Fitting a nanobody to a helical face of an Hpt domain

The site on this target, an Hpt domain-containing protein from Hyphomicrobiales, posed a problem of mixed chemistry. Aliphatic and aromatic side chains, which favor burial, lay among glutamines and acidic residues, which need hydrogen-bond partners or water. A binder had to cover the first kind without stranding the second. All structures and outcomes described here were computed, and none was checked by experiment.

Target sequence: MSAVSQQHFVSHPEPVTSLVFDEDHFARQTFGDFGLQQEIIALFLAQVDDARKALAAPMTTTAWRFMTHTLKGSAGAVGALRLAELAAGWELAGSPKDADMRLAILQQFESETAAFAAAARLYRN

Starting nanobody, a 113-residue VHH: DVQLQASGGGSVQAGGSLRLSCVASQNISDMVAMGWYRQVPGSQRERVALIFAGLIIYAGSVEGRFTISRDNAKNSIYLQMNNLKPEDSAVYYCRAEHGGDYWGQGTQVTVSS

Here is the predicted structure of the unmutated complex.
Amino acid sequence: MSAVSQQHFVSHPEPVTSLVFDEDHFARQTFGDFGLQQEIIALFLAQVDDARKALAAPMTTTAWRFMTHTLKGSAGAVGALRLAELAAGWELAGSPKDADMRLAILQQFESETAAFAAAARLYRN
Amino acid sequence: DVQLQASGGGSVQAGGSLRLSCVASQNISDMVAMGWYRQVPGSQRERVALIFAGLIIYAGSVEGRFTISRDNAKNSIYLQMNNLKPEDSAVYYCRAEHGGDYWGQGTQVTVSS
Repeated sequence: MSAVSQQHFVSHPEPVTSLVFDEDHFARQTFGDFGLQQEIIALFLAQVDDARKALAAPMTTTAWRFMTHTLKGSAGAVGALRLAELAAGWELAGSPKDADMRLAILQQFESETAAFAAAARLYRN
Repeated sequence: DVQLQASGGGSVQAGGSLRLSCVASQNISDMVAMGWYRQVPGSQRERVALIFAGLIIYAGSVEGRFTISRDNAKNSIYLQMNNLKPEDSAVYYCRAEHGGDYWGQGTQVTVSS
């Protein structure tokens, strides 16, 4: 530990968070098995759609924590790094306090979901 | 390196049940992909059930009859096999990804008519 540091930085690897889809990670996690990859992408996008529908209305703290935590884990596993980062931030911030904030979150989520779906299009039926 | 130890195989009559266990030599809480495959002589291993983070995938031939689960405290995954059929007879292998592709040694399941 440096006792003489003039600065304190909390750092995290920002370049990883710029990837819409970390395909190399996905390949390793799925053994390169294309059939498995197709099934996983379909299930993940269904989970994303369920989350989108849930965001359309107010949520309890418990439902919010469950949804954001689950989405963070699944998105990270498939290599959907921007979606994972969104979910992590939502988990920390808590549920939106009003309809305007909820709408903004929903619009951002829909935009990032569309970006991921396009990047993963090879694995979609 | 991860060591995987599969157990729980045996002989049962059609309609019977078995529960397979796979114990890992390392903590499984950080493993994303873990599951069960099976192989009959002369064929390639086929995927039976897989846990991928919070997602679970079953082969169509076993869906509704088999249940995969994990217990992180015991470093184990399980395959509960109900309503077994003769065509389920095979050597069952567990598999995990953790910086490499790892397989257990297999456990024989034999289902008699």

Residues are numbered sequentially along each chain, not by an antibody scheme. In the starting model, the binder's CDR2 supplied the hydrophobic center: F52 lay against target Q29, T30, I40, A77 and V78, while L50, L55 and I57 together covered target L36, E39, I40, L43 and F44. Framework R47 formed salt bridges with target D33 and E39. The target's loop residue F31 was met by binder A33, R95, E97 and D101. Each candidate was made from the current lead, initially this design, and compared with it.

1. V32F+E97T ranked far worse. In the lead, binder V32 in CDR1 rested on target Q29 and A77, and E97 in CDR3 lay along R28, Q29 and F31, with a hydrogen bond to Q29. The candidate could not be placed confidently on the target, so there were no new contacts to read. A phenyl ring may have been too large for the valine's space, but the two edits could not be judged separately.

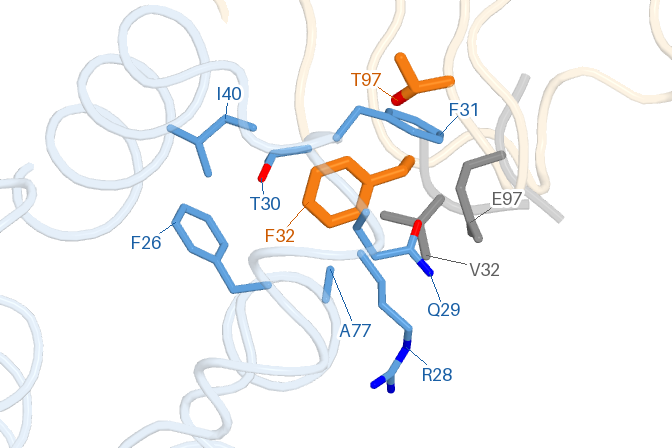
V32F+E97T near target R28, Q29, F31 and A77, with old side chains in gray, new ones in orange and target residues in blue. Throughout, dashed lines are the polar contacts of just the one model drawn; the text goes by what most predictions agree on, which may be fewer bonds.

2. V32Q+A53Q was predicted to be very harmful. Binder V32 had been in contact with target Q29 and A77, and A53 in CDR2 had only grazed G73 and A77. With both glutamines in place, no reliable binding geometry emerged. Glycine and alanine let a partner come close to a helix, so longer polar side chains plausibly lacked room, though either edit could have been responsible.

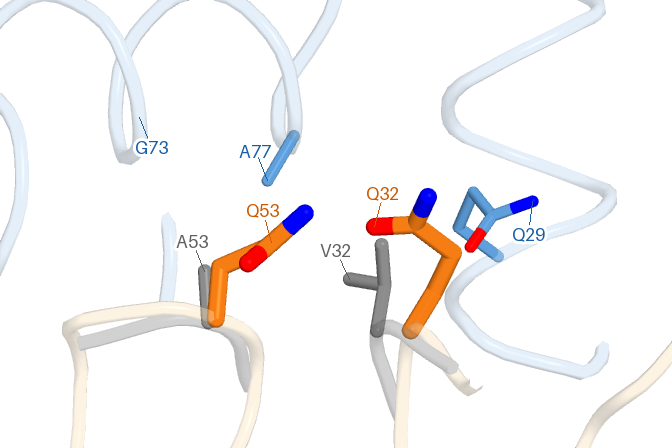
V32Q+A53Q beside target Q29, G73 and A77.

3. L50Y+I57K, both in CDR2, was predicted to bind more weakly. The tyrosine extended the binder's reach from target L36 to F31 and I40, but the lysine kept only E39 and L43, giving up the isoleucine's contacts with L36 and I40. Elsewhere, binder L55 picked up target S74, and E97 lost its hydrogen bond to Q29. Lysine might seem a natural partner for E39, yet no salt bridge appeared. A charge at the edge of the hydrophobic patch was one possible cost, and the larger ring another.

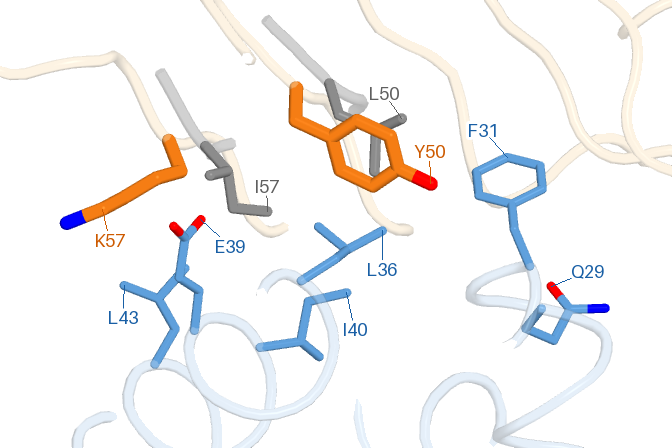
L50Y+I57K with target F31, L36, E39, I40 and L43.

4. I57L+E97G ranked better and became the current lead. Binder L57 retained target E39, I40 and L43 while letting go of L36. Glycine at 97 gave up the glutamate's hydrogen bond to target Q29 and its contact with R28, remaining only on the fringe of Q29 and F31. Contacts alone did not explain the gain, since they were only lost. Glycine may have let CDR3 settle more comfortably, or leucine may have fitted the helix better; both edits were carried forward.

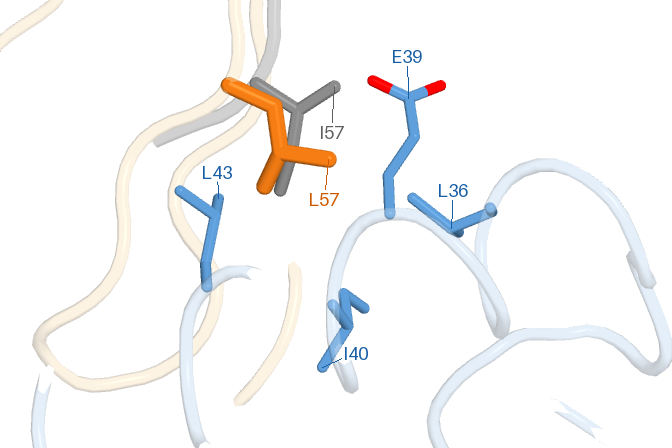
I57L against target L36, E39, I40 and L43.

5. With R95T, the design was predicted to bind much worse. Binder R95, at the base of CDR3, had lain against target F31, and the threonine version yielded no trustworthy model of the complex. Arginine can offer an aromatic ring both a long aliphatic stem and a flat, positively charged head. The loss of those features, which threonine cannot replace, was a likely cause.

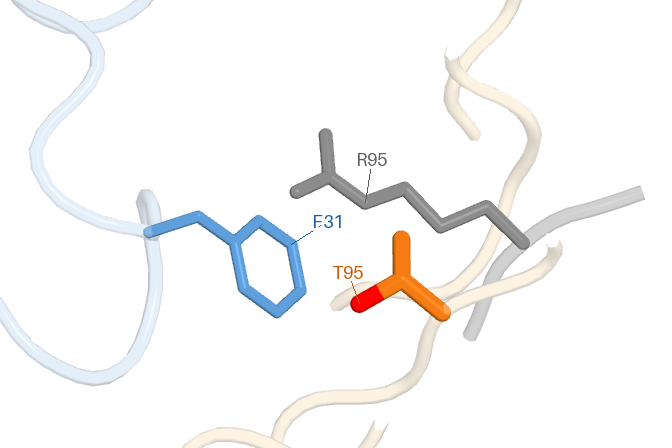
R95T next to target F31.

6. G54N+G100D was predicted to bind more tightly, and the new lead kept both edits. In CDR2, binder G54 had merely skimmed target S74, whereas N54 formed hydrogen bonds to Q47 and to the backbone of T70. An asparagine amide can both donate and accept, which suits this polar border of the hydrophobic patch. Position 100 in CDR3 stayed at the margin of target F31 as either residue. The contacts thus pointed to N54, although the pairing left that an inference.

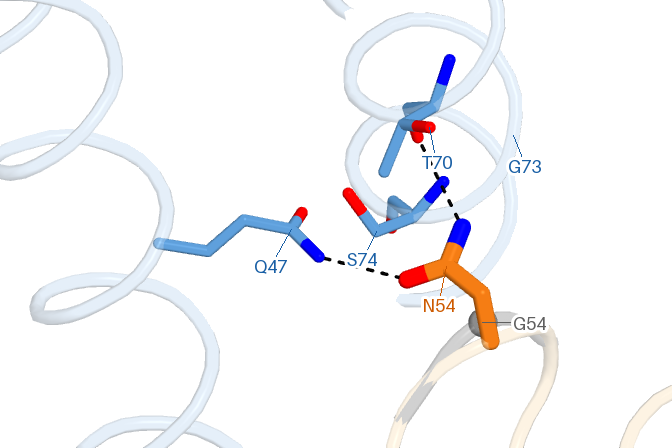
G54N among target Q47, T70, G73 and S74.

7. A33Y ranked far below the lead. Binder A33 in CDR1 touched target F31, and so did the tyrosine, so the contacts did not reveal the cause. Since binder R95 and D101 also bordered that ring, the alanine may have been valuable for the room it left. The extra aromatic bulk found no new partner on the target.

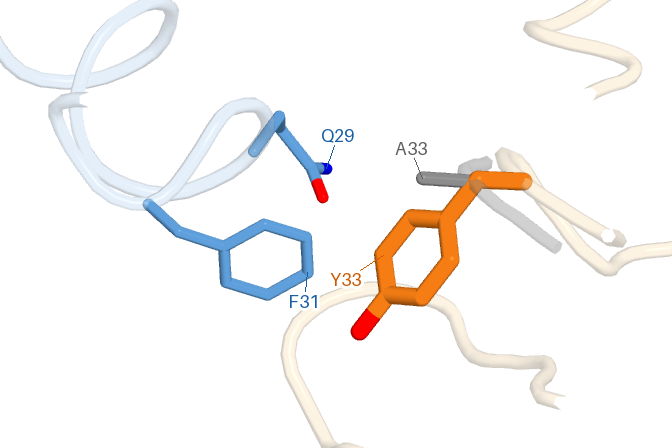
A33Y near target Q29 and F31.

8. L50W+H98F was predicted to bind far more weakly. Binder W50 kept the leucine's contact with target L36, added I40 and made a hydrogen bond to the backbone of Q29. In CDR3, H98 had brushed Q29, but F98 had no persistent partner. The surroundings also shifted: binder A33 left F31 for Q29, making a backbone hydrogen bond there, while V32 lost Q29 and F52 lost T30. The tryptophan may have made its contacts by displacing its neighbors, though its effect could not be separated from that of H98F.

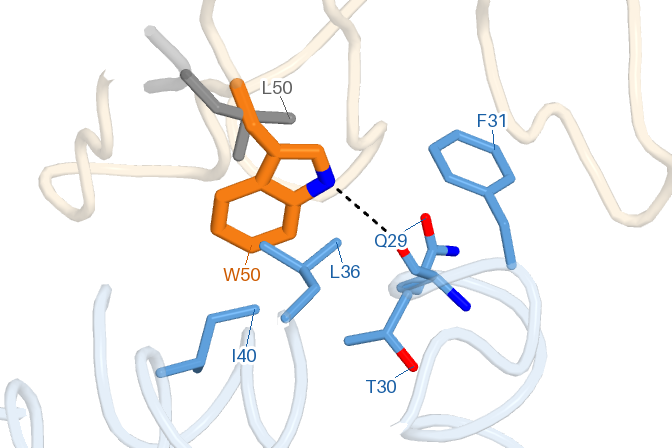
L50W with target Q29, T30, F31, L36 and I40.

9. For L57I+G97I, the prediction was of much worse binding. Restoring isoleucine at binder position 57 left the contacts with target E39, I40 and L43 unchanged. I97 pressed on target F31, which the glycine had hardly reached, and binder A33 lost its contact with that ring. This suggested that a branched side chain at 97 disturbed the seating of F31, although the edit was not tested alone.

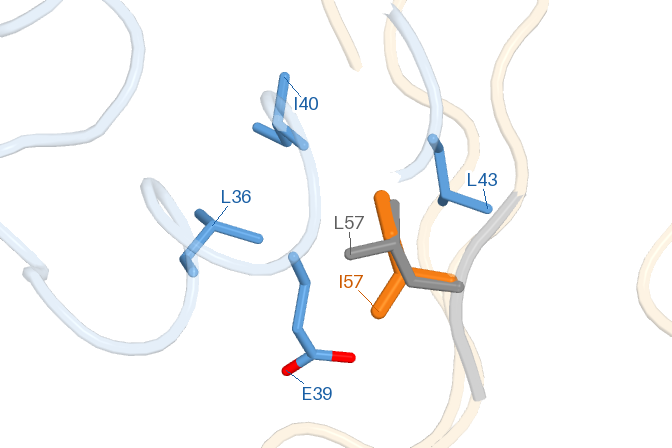
L57I beside target L36, E39, I40 and L43.

10. H98N was predicted to be helpful and was carried into the next lead. Where the binder's histidine had made only glancing contact with target Q29, the asparagine formed a hydrogen bond, and the backbone of neighboring G99 gained one to Q29 as well. As a lone edit, it could take the credit. The compact amide apparently matched the glutamine and brought the CDR3 backbone within bonding distance.

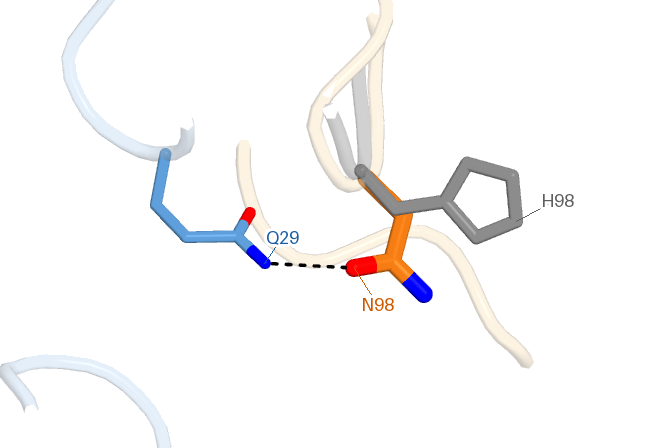
H98N at target Q29.

11. N98T+D101S ranked worse. Binder T98 scarcely reached target Q29, and the hydrogen bonds from both position 98 and the G99 backbone disappeared. S101, also in CDR3, kept the aspartate's contact with target F31. Threonine is polar, but its hydroxyl sits closer to the backbone than an asparagine amide, and the shorter reach probably mattered. Removing the charge at 101 may also have contributed.

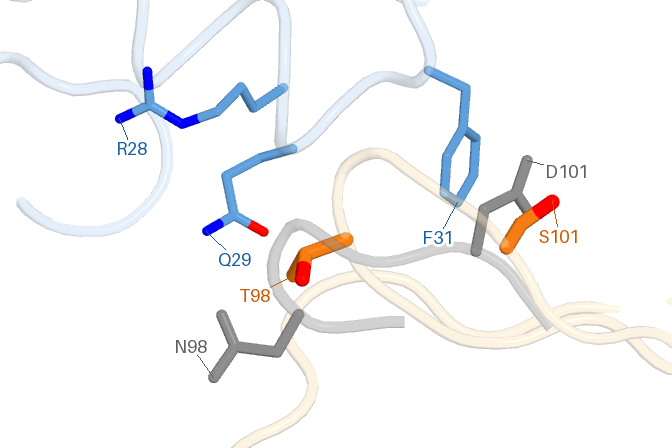
N98T+D101S with target R28, Q29 and F31.

12. I28T+L55F was predicted to be harmless, ranking about level with the lead, which was retained. Binder position 28 in CDR1 made no lasting contact as either residue. F55 kept the leucine's hold on target L43 and F44 and extended to Q47 and S74, but binder F52 lost V78 and L57 lost I40. The ring seemed to trade coverage at the center for coverage at the rim.

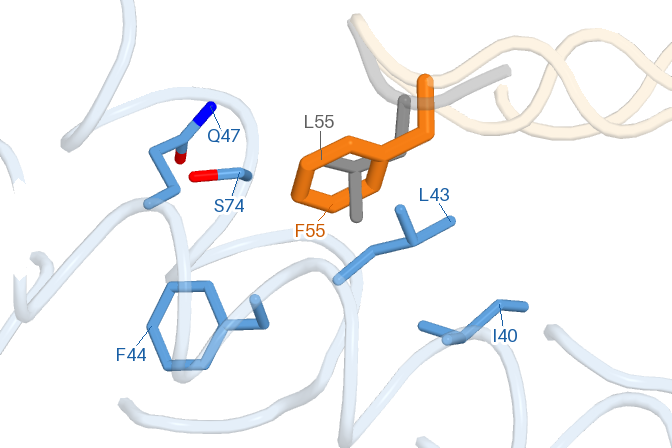
L55F among target I40, L43, F44, Q47 and S74.

13. G99V on its own was predicted to be strongly harmful. The backbone of binder G99 had been hydrogen-bonded to target Q29, whereas the valine had no stable contact with the target. Glycine can adopt backbone angles that are costly for a β-branched residue, so the likeliest reading was that CDR3 could no longer make the turn that presented this bond.

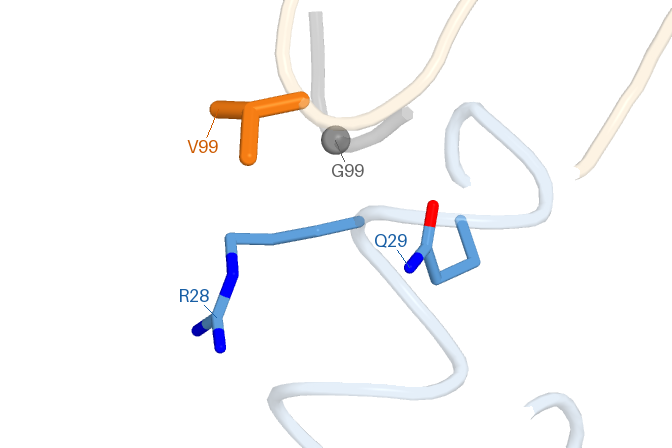
G99V near target R28 and Q29.

14. A53V+N54G was predicted to bind worse. Binder V53 sat more firmly on target G73 and A77 than the alanine had. Glycine at 54, however, lost the hydrogen bonds to Q47 and the T70 backbone, leaving only faint contact with Q47 and S74. Together with candidate 6, this supported a role for N54, though crowding by the valine could not be excluded.

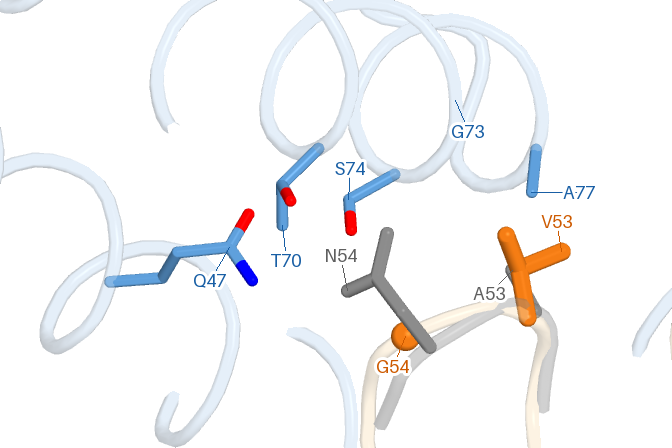
A53V+N54G with target Q47, T70, G73, S74 and A77.

15. L57V+D100E left the ranking essentially unchanged and was not adopted. Binder V57 contacted target L36 and E39, giving up the leucine's I40 and L43. E100 remained as peripheral to target F31 as the aspartate had been. Both edits preserved chemical character, and these positions appeared to tolerate a modest change in length.

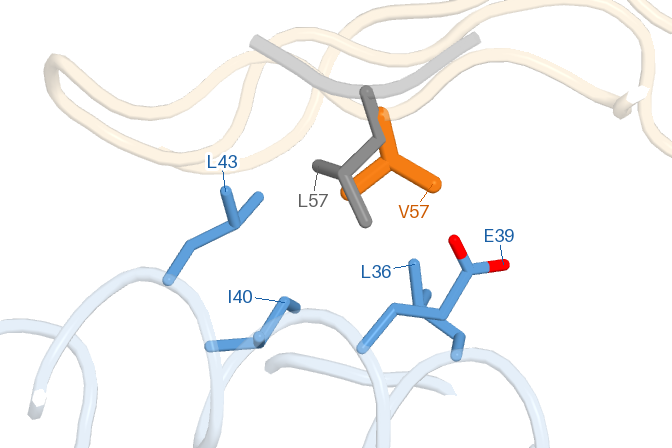
L57V against target L36, E39, I40 and L43.

16. R95A ranked far worse. The alanine still touched target F31, and new contacts appeared between binder L50 and target F31, F52 and F26, and L57 and L36. Binder N98, however, lost its hydrogen bond to Q29. The interface seemed to rearrange around the space the arginine had left. As with threonine in candidate 5, a short side chain apparently could not do the arginine's job.

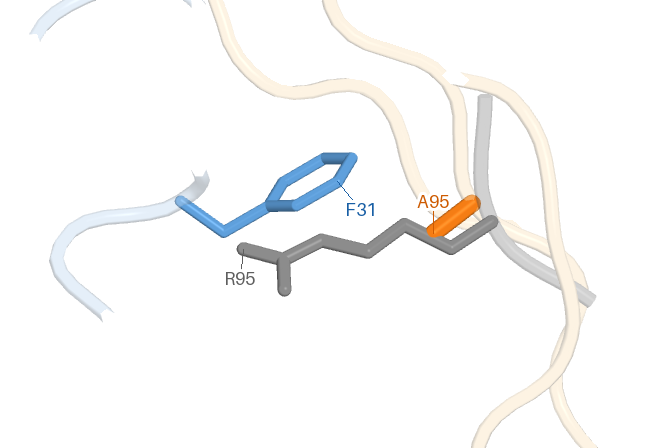
R95A beside target F31.

The best design overall was candidate 10, which carried G54N+I57L+E97G+H98N+G100D. It ranked far better than the start, and its interface was predicted with confidence.

Final sequence: DVQLQASGGGSVQAGGSLRLSCVASQNISDMVAMGWYRQVPGSQRERVALIFANLILYAGSVEGRFTISRDNAKNSIYLQMNNLKPEDSAVYYCRAGNGDDYWGQGTQVTVSS

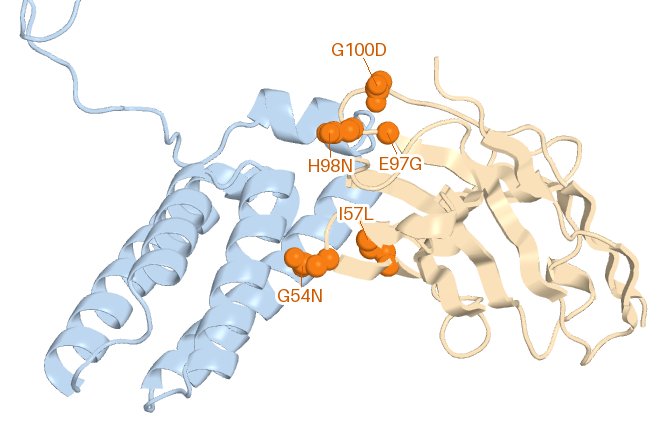
The final complex, with the target in pale blue, the binder in pale orange and side chains that differ from the start as orange spheres.

For this target, the predictions favored a hydrophobic center flanked by well-placed amides. Binder F52, L50, L55 and L57 covered the patch around target L36, I40, L43 and F44, with R47 pairing with D33 and E39; F52 and R47 were never varied, so their importance rested on contacts alone. Position 57 accepted aliphatic side chains, and 55 tolerated phenylalanine. At the borders, the models preferred N54 facing target Q47 and T70, and N98 followed by G99 facing Q29. Around target F31, they favored the long arginine at 95 and a small residue at 33, and probably glycine at 97.

The clearest things to avoid were shortening R95, putting a large ring at 33 and replacing G99 with a branched residue. Paired edits also argued, less firmly, against larger side chains at 32, aromatics at 50 and lysine at 57. Added contacts tended to accompany a better prediction when they supplied hydrogen bonds at the rim and left the existing packing in place.